Changing a nanobody against KLLA0A07777p

The target is KLLA0A07777p from Kluyveromyces: MTVPENVLTTHQRVIQSCVLYNIVPRSIARAWEPQHLLWKGKLIVDELLHLDGSNQSTMMQPSLYRFRFVSDKEDGVDKEDINSDERLFCETQVISNLKELHTVLQRREKWYQIAMLCEGQHRHQIALELQIKDAYQMQLFEDIILRIRDEYEIFQEMYDGY

The starting nanobody, numbered sequentially along its chain: QVQLVESGGGLVQAGGSLRLSCAASGSIFNLGIAGWYRQAPGKERELVAAISAGSSFTYYADSVKGRFTISRDNAKNTVYLQMNSLKPEDTAVYYCAAKDSSTGTKYWGQGTQVTVSS

This is the structural model for those sequences.
């Protein structure tokens, strides 16, 4: 079940200068096949709190995360619109642990493989090549991913009940 | 064999402060993920605070947020718990736990008593 039923967005981070490409097979027969630009825009890292119907979050759960790739609008739509479904190109599954983080996001030499659920017929996961074209934005994204990884490592290794 | 040794516990009045330290004894230990647990009489042990190897993430139990601060000194392979605004309900044996980052082995200390009088 990939649709968040009971979540509260607690924080959002915006990563600018993101570009998505199809992944080109690396076989010798296809080494020259060109990549295609699929989309460019912003990557939103949503931090989500799981609401379980109780009035408190003392269940000691890590945050949930979701990555969304959203369009840039040229003509003056404000910041509130980053949550509009109309701007959404694709999104990941909700990430809740270290294994899911590794499934969704894999570092390659100079880019990330990211598994996104693309809109269309139904939610398929498609692995895409994510490039972040600005060095500052790339560093910001890497810092965010490190913090998410560290959070899940603490819950996996230190919190009783794993 | 590595042992983690806690120090800094004791008796303190409510509203007071204590600083706990946890250091490895006896052998080379590369401090990885570390944390502090506590266990009051008749209660289950609970995780109080934890810190990642790179210090990019810290965890605190809700009962101690804003009052306790975990920190680390990697040069000394030591983790600290600064406990401020102590309450009688903080009375417990406090245990350090840490992983050796090179082996992945998790070690526990023997505990230090913290008693907060009203």
């Amino acid at each position: 079940m990939t649709v968040p039923e009971n979540v509260l967005t607690t924080h959002q981070r915006v990563i600018q200068s993101c570009v998505l490409y199809n992944i080109v097979p690396r076989s010798i027969a296809r080494a020259w096949e060109p990549q295609h630009l699929l989309w460019k825009g912003k990557l939103i890292v949503d931090e989500l709190l799981h609401l379980d119907g109780s009035n408190q979050s003392t269940m000691m759960q890590p945050s949930l995360y979701r990555f969304r790739f959203v369009s840039d609008k040229e003509d003056g739509v404000d910041k509130e619109d980053i949550n509009s479904d109309e701007r959404l190109f694709c999104e990941t599954q909700v990430i809740s642990n270290l294994k899911e983080l590794h499934t969704v996001l894999q570092r390659r030499e100079k880019w990330y493989q990211i598994a996104m659920l693309c809109e269309g017929q139904h939610r398929h996961q498609i692995a895409l090549e994510l490039q972040i074209k600005d060095a500052y934005q790339m560093q910001l994204f890497e810092d965010i991913i490190l913090r998410i990884r560290d959070e899940y490592e603490i819950f996996q290794e230190m919190y009783d009940g794993y | 064999q590595v042992q983690l040794v806690e120090s800094g516990g004791g008796l303190v009045q409510a509203g007071g402060s204590l600083r706990l330290s946890c250091a490895a004894s006896g052998s080379i230990f590369n401090l990885g993920i570390a944390g502090w647990y506590r266990q009051a009489p008749g209660k289950e042990r609970e995780l109080v605070a934890a810190i990642s190897a790179g210090s990019s993430f810290t965890y605190y139990a809700d009962s101690v947020k804003g009052r306790f601060t975990i920190s680390r000194d990697n040069a000394k392979n030591t983790v600290y718990l600064q406990m401020n605004s102590l309450k009688p309900e903080d009375t417990a044996v406090y245990y350090c736990a840490a992983k050796d980052s090179s082996t992945g082995t998790k070690y526990w200390g023997q505990g230090t008593q913290v008693t907060v009088s009203s």

All structures and outcomes here are model predictions, and none has been tested experimentally.

The first mutant changes the binder's isoleucine 33 to arginine, serine 52 to threonine, serine 56 to asparagine and phenylalanine 57 to methionine. Ile33, in CDR1, rests on target Glu153, Ile154 and Met158. In CDR2, both serines hydrogen-bond to target Asp150, and Phe57 covers Asp150, Glu151, Ile154 and Phe155. Would we regret ordering it?

Prediction: Probably; binding gets much worse than the start. No reliable pose emerges, perhaps because polar and hydrophobic contacts are disturbed together.

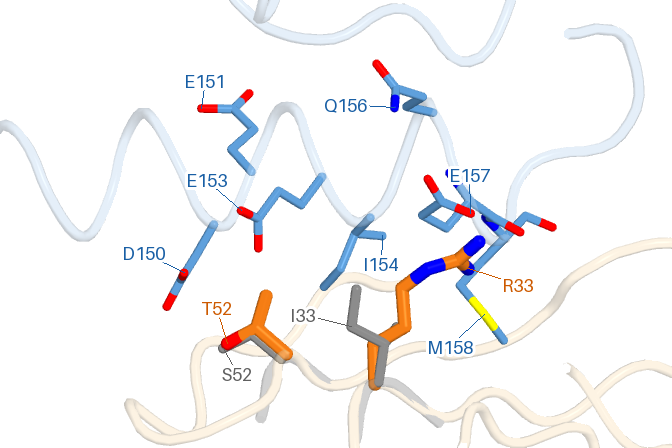
Isoleucine 33 to arginine and serine 52 to threonine, overlaid on the earlier pose near target Asp150 and Ile154, with old side chains gray, new ones orange and target residues blue. In every panel, a dashed line is a polar contact in that particular model; the discussion ignores those that don't recur across predictions.

Binder Tyr59, in CDR2, lies against target Met60, Phe155 and Tyr159. Does changing tyrosine 59 to phenylalanine gain or lose affinity?

Prediction: It gains affinity and becomes the running best. The ring keeps its partners, and binder Asp62 now meets target Met60. This greasy patch probably suits a ring without a hydroxyl.

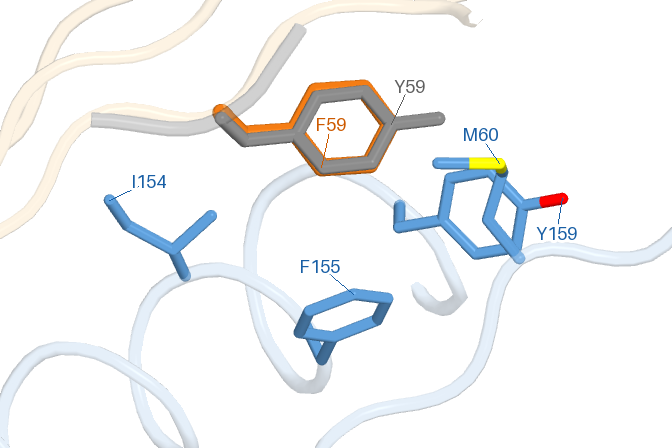
Tyrosine 59 to phenylalanine beside target Met60, Phe155 and Tyr159.

Now change alanine 50 to threonine, serine 52 to methionine, phenylalanine 59 to tryptophan and lysine 99 to serine. Binder Ala50 touches target Ile154 and Met158, Ser52 bonds to Asp150, Phe59 fills the greasy patch, and Lys99 in CDR3 forms a salt bridge with Glu157. Is this a gain or a loss?

Prediction: Seemingly a large loss, with no dependable pose. Crowding and the removal of polar partners could both contribute.

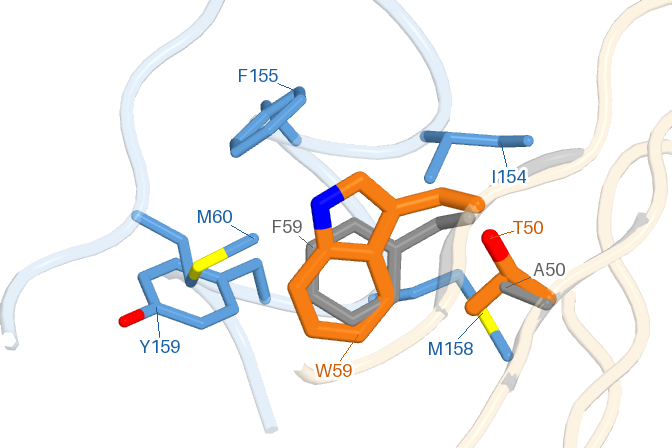
Phenylalanine 59 to tryptophan and alanine 50 to threonine, overlaid on the earlier pose near target Phe155 and Met158.

Binder Ile51 grazes target Ile154, Ala97 grazes Met158, and Phe57 covers the helix around Asp150 and Glu151. Could isoleucine 51 to glycine, phenylalanine 57 to aspartate and alanine 97 to leucine give a tighter hold?

Prediction: No, a far looser hold. The complex cannot be modelled with confidence. An aspartate facing target acids is one plausible cause.

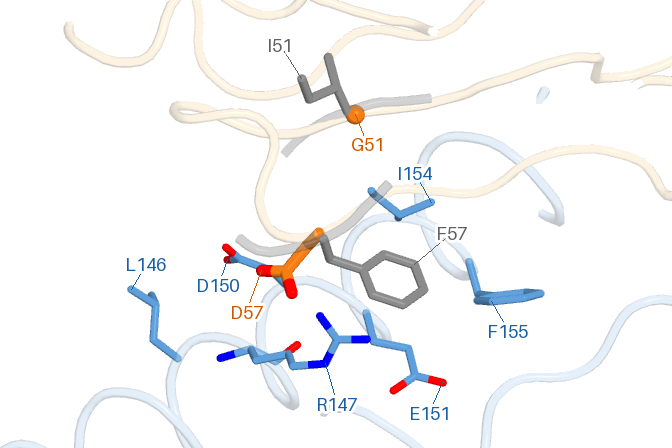
Phenylalanine 57 to aspartate and isoleucine 51 to glycine, overlaid on the earlier pose near target Asp150, Glu151 and Ile154.

Binder Gly35 and Ile51 only brush target Met158 and Ile154 respectively, Phe59 sits in its patch, and Lys106 hydrogen-bonds to the target's Glu157 backbone. If we change glycine 35 to proline, isoleucine 51 to valine, phenylalanine 59 to aspartate and lysine 106 to histidine, does the binder hold on differently?

Prediction: Yes, it holds much less well, and its placement is uncertain. Burying a charge among hydrophobic residues may be costly, and proline may distort the binder's strand.

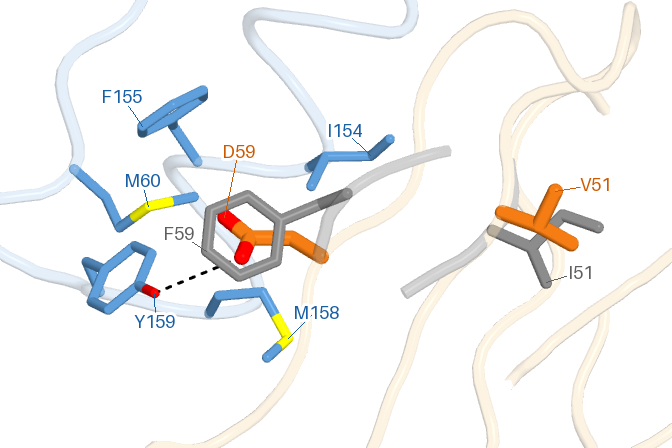
Phenylalanine 59 to aspartate and isoleucine 51 to valine near target Met60, Ile154 and Phe155.

Binder Ile33 touches target Glu153 and Met158, Ser56 bonds to Asp150, and Phe57 and Phe59 share Phe155. Do isoleucine 33 to valine, serine 56 to alanine, phenylalanine 57 to methionine and phenylalanine 59 to isoleucine make the binder stickier?

Prediction: No, far less sticky. Val33 touches target Ile154, Glu157 and Met158, and Ala56 bonds through its backbone to Arg147 instead of Asp150. Met57 loses target Phe155, and Ile59 trades Tyr159 for Ile154. The new contacts apparently fail to make up for the old.

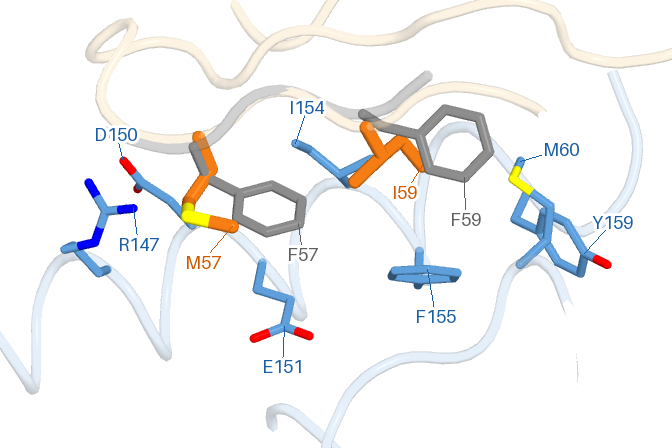
Phenylalanine 57 to methionine and phenylalanine 59 to isoleucine near target Ile154, Phe155 and Tyr159.

Binder Gly35, in CDR1, makes only glancing contact with target Met158. Would we regret ordering glycine 35 to lysine?

Prediction: Probably; binding gets much worse. Lys35 skims target Glu157 and Tyr162, and binder Lys106 gains a salt bridge to Glu157. However, binder Ile33 and the framework's Tyr37 lose target Met158, including Tyr37's hydrogen bond to its backbone. The long side chain seems to crowd this spot.

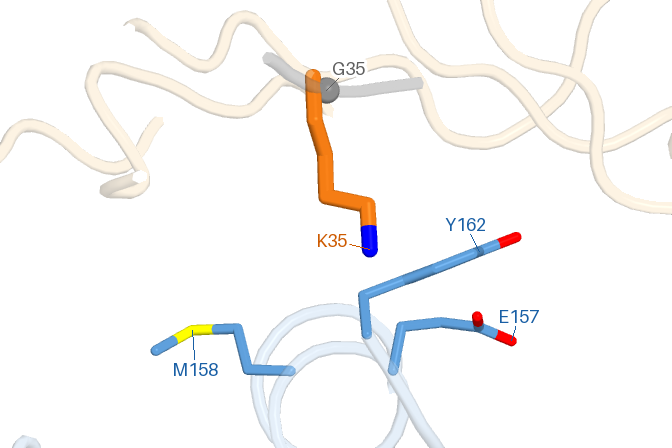
Glycine 35 to lysine near target Glu157, Met158 and Tyr162.

Take glycine 35 to asparagine, phenylalanine 57 to methionine and phenylalanine 59 to leucine. The glycine borders target Met158, while the rings span Ile154, Phe155 and Tyr159. Does this mutant gain or lose affinity?

Prediction: Neither; affinity is about unchanged, and the running best stays. The pose shifts, with Asn35 skimming target Glu157, Met57 on Glu151 and Ile154, and Leu59 on Met158. Binder Tyr37 moves its hydrogen bond to target Glu157, and Ala53's backbone bonds to Asp150, which may offset the losses.

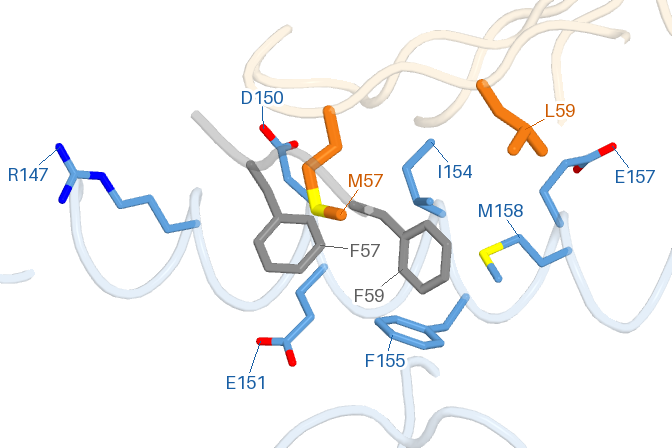
Phenylalanine 57 to methionine and phenylalanine 59 to leucine near target Glu151, Ile154 and Met158.

Binder Ile33 rests on target Glu153 and Met158, Phe59 occupies the Met60 patch, and Ser52 and Lys106 bond to Asp150 and Glu157 respectively. Are isoleucine 33 to alanine, serine 52 to asparagine, phenylalanine 59 to methionine and lysine 106 to asparagine together a gain or a loss?

Prediction: Seemingly a heavy loss. No trustworthy pose appears; thinner packing may contribute, but no single change can be blamed.

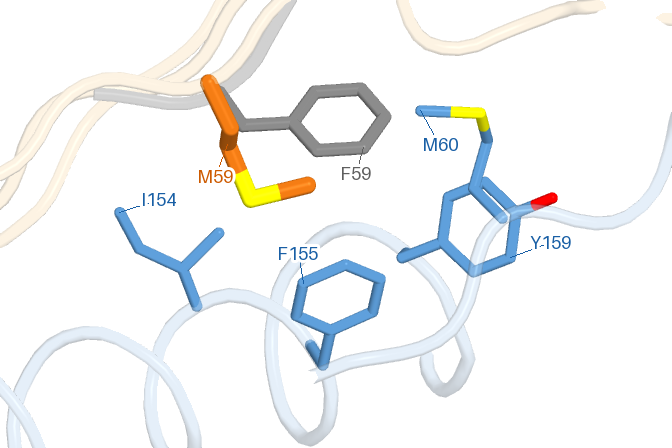
Phenylalanine 59 to methionine, overlaid on the earlier pose near target Met60, Phe155 and Tyr159.

Binder Phe57 stretches from target Asp150 to Phe155. Could phenylalanine 57 to serine alone tighten the hold?

Prediction: No, it loosens greatly, leaving no convincing pose. Serine is probably too small to cover target Ile154 and its neighbors.

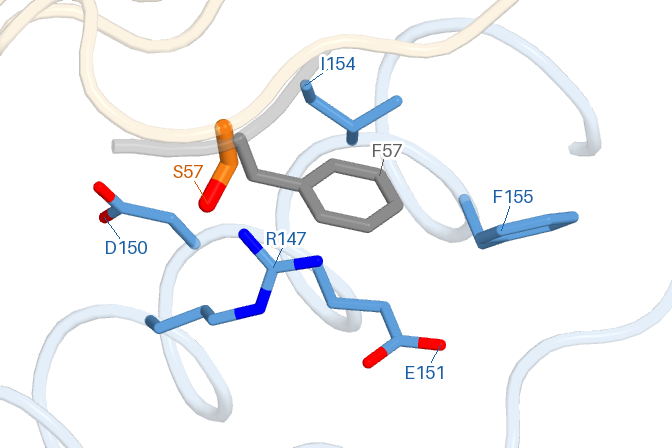
Phenylalanine 57 to serine, overlaid on the earlier pose near target Glu151, Ile154 and Phe155.

Binder Phe59 contacts target Met60, Phe155 and Tyr159. If we change phenylalanine 59 to valine, does the hold differ?

Prediction: Yes, it weakens. Val59 touches target Met60 and Ile154 but neither aromatic ring, and binder Asp62 leaves Met60. Valine is hydrophobic but likely too short.

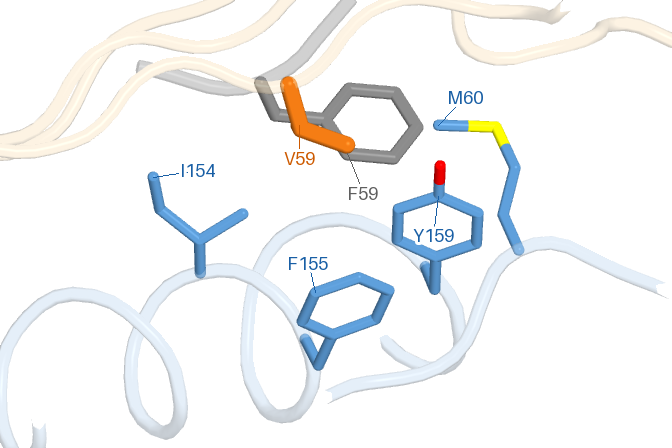
Phenylalanine 59 to valine near target Met60, Ile154 and Phe155.

Binder Gly54 has no lasting target contact, Phe57 covers the helix around target Ile154, and Lys106 bonds to the Glu157 backbone. Do glycine 54 to serine, phenylalanine 57 to tyrosine and lysine 106 to arginine make the binder stickier?

Prediction: Yes, stickier, and all three carry into the new running best. Ser54 touches target Leu146 and hydrogen-bonds to Asp150, Tyr57 adds Arg147, and Arg106 keeps the backbone bond. Extending the interface while preserving its core may explain the gain.

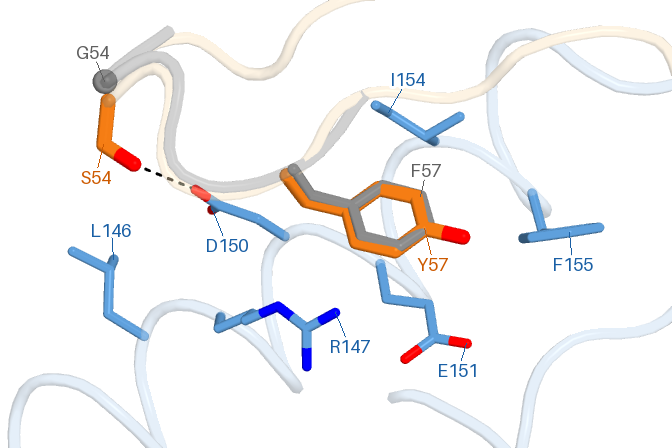
Phenylalanine 57 to tyrosine and glycine 54 to serine near target Leu146, Arg147 and Asp150.

Binder Asn30, in CDR1, has no persistent contact with the target. Would we regret ordering asparagine 30 to serine?

Prediction: Probably; binding gets much worse, and no firm pose remains. The contacts do not explain this, though Asn30 might support the loop's shape.

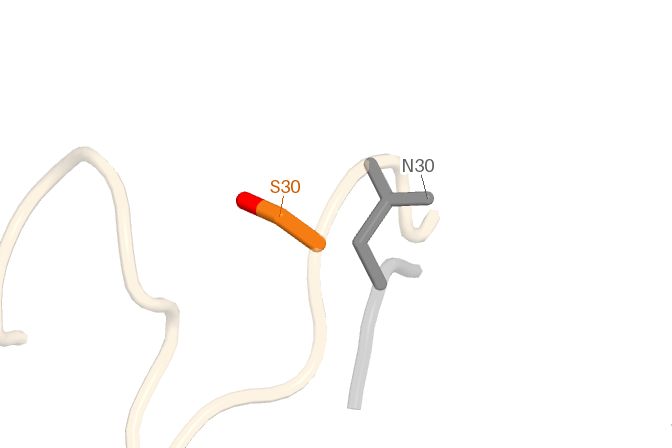
Asparagine 30 to serine, overlaid on the earlier pose, with no target residue close enough to draw.

Now change isoleucine 33 to proline, serine 55 to arginine, threonine 58 to arginine and lysine 99 to proline. Binder Ile33 touches target Glu153, Ile154 and Met158, Lys99 pairs with Glu157, and the other two make no regular contact. Does this mutant gain or lose affinity?

Prediction: It gains affinity and becomes the running best. Pro33 keeps the same partners, Pro99 gives up the salt bridge but lies against target Glu157 and Met158, and neither new arginine makes steady contact. Binder Arg106 gains a salt bridge to target Asp160, while Tyr57 loses Phe155. Stiffer loops or added positive charge near this acidic surface might help, but their effects cannot be separated.

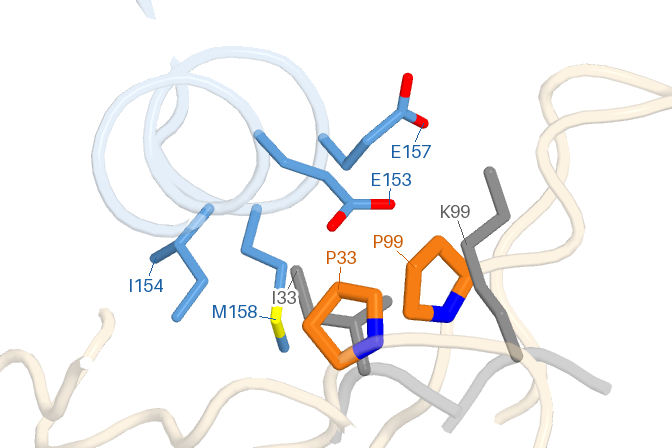
Isoleucine 33 to proline and lysine 99 to proline near target Ile154, Glu157 and Met158.

Binder Gly35 still just brushes target Met158. Is glycine 35 to methionine a gain or a loss?

Prediction: Seemingly a large loss. Met35 presses on target Glu157 and Met158, the pose shifts, and binder Pro33 and Tyr37 lose Met158. As with lysine, a long side chain appears not to fit, although the shorter asparagine is tolerated alongside other changes.

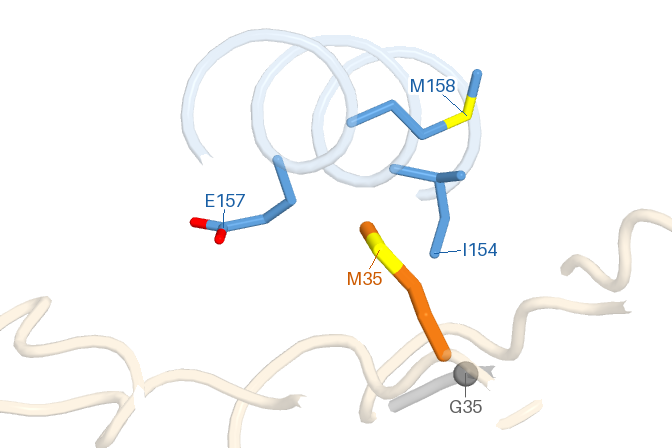
Glycine 35 to methionine near target Ile154, Glu157 and Met158.

Binder Tyr57 spans target Arg147 to Ile154, Phe59 sits in the Met60 patch, Ser102 has no stable contact, and Arg106 engages Glu157, Met158 and Asp160. Could tyrosine 57 to phenylalanine, phenylalanine 59 to tyrosine, serine 102 to glycine and arginine 106 to lysine tighten the hold?

Prediction: No, the hold is far looser. Phe57 regains target Phe155, Tyr59 keeps the same partners, and Gly102 stays clear. Lys106 keeps the backbone bond and touches target Tyr162 but loses Met158 and Asp160, while binder Asp62 leaves Met60. The lost salt bridge and restored hydroxyl at 59 may both matter.

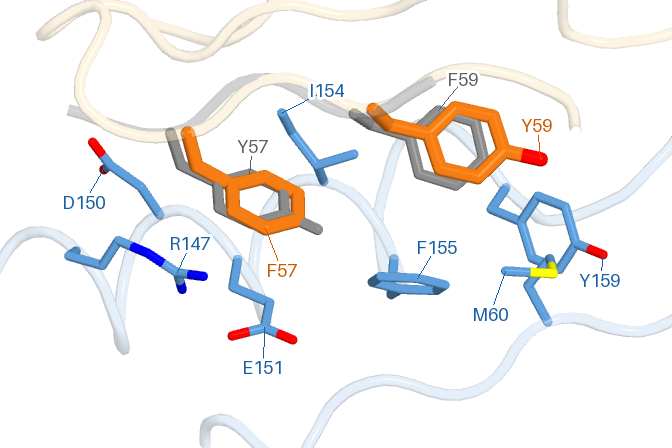
Tyrosine 57 to phenylalanine and phenylalanine 59 to tyrosine near target Met60, Arg147 and Phe155.

The best design overall, predicted to bind far better than the start, carries Pro33, Ser54, Arg55, Tyr57, Arg58, Phe59, Pro99 and Arg106: QVQLVESGGGLVQAGGSLRLSCAASGSIFNLGPAGWYRQAPGKERELVAAISASRSYRFYADSVKGRFTISRDNAKNTVYLQMNSLKPEDTAVYYCAAPDSSTGTRYWGQGTQVTVSS

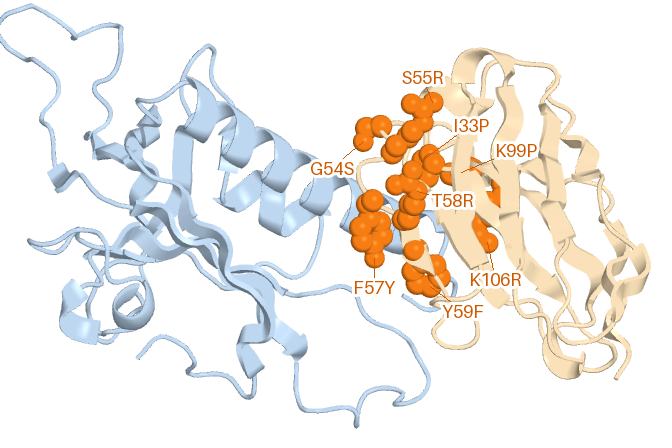
The final complex, with the target pale blue, the binder pale orange and the changed side chains as orange spheres.

For this target, the predictions favor an aromatic ring at binder position 57 over target Ile154, and phenylalanine at 59 against Met60, Phe155 and Tyr159. They favor small hydrogen-bonding side chains at 52, 54 and 56 around target Asp150. Target Met158 is enclosed by binder Pro33, Tyr37, Leu47, Ala50 and Pro99, and Arg106 reaches the Glu157 backbone and Asp160, though the prolines and arginine are supported only in combinations. The predictions argue against long side chains at 35, serine at 30 or 57, valine at 59 and, less certainly, aspartate in place of either ring.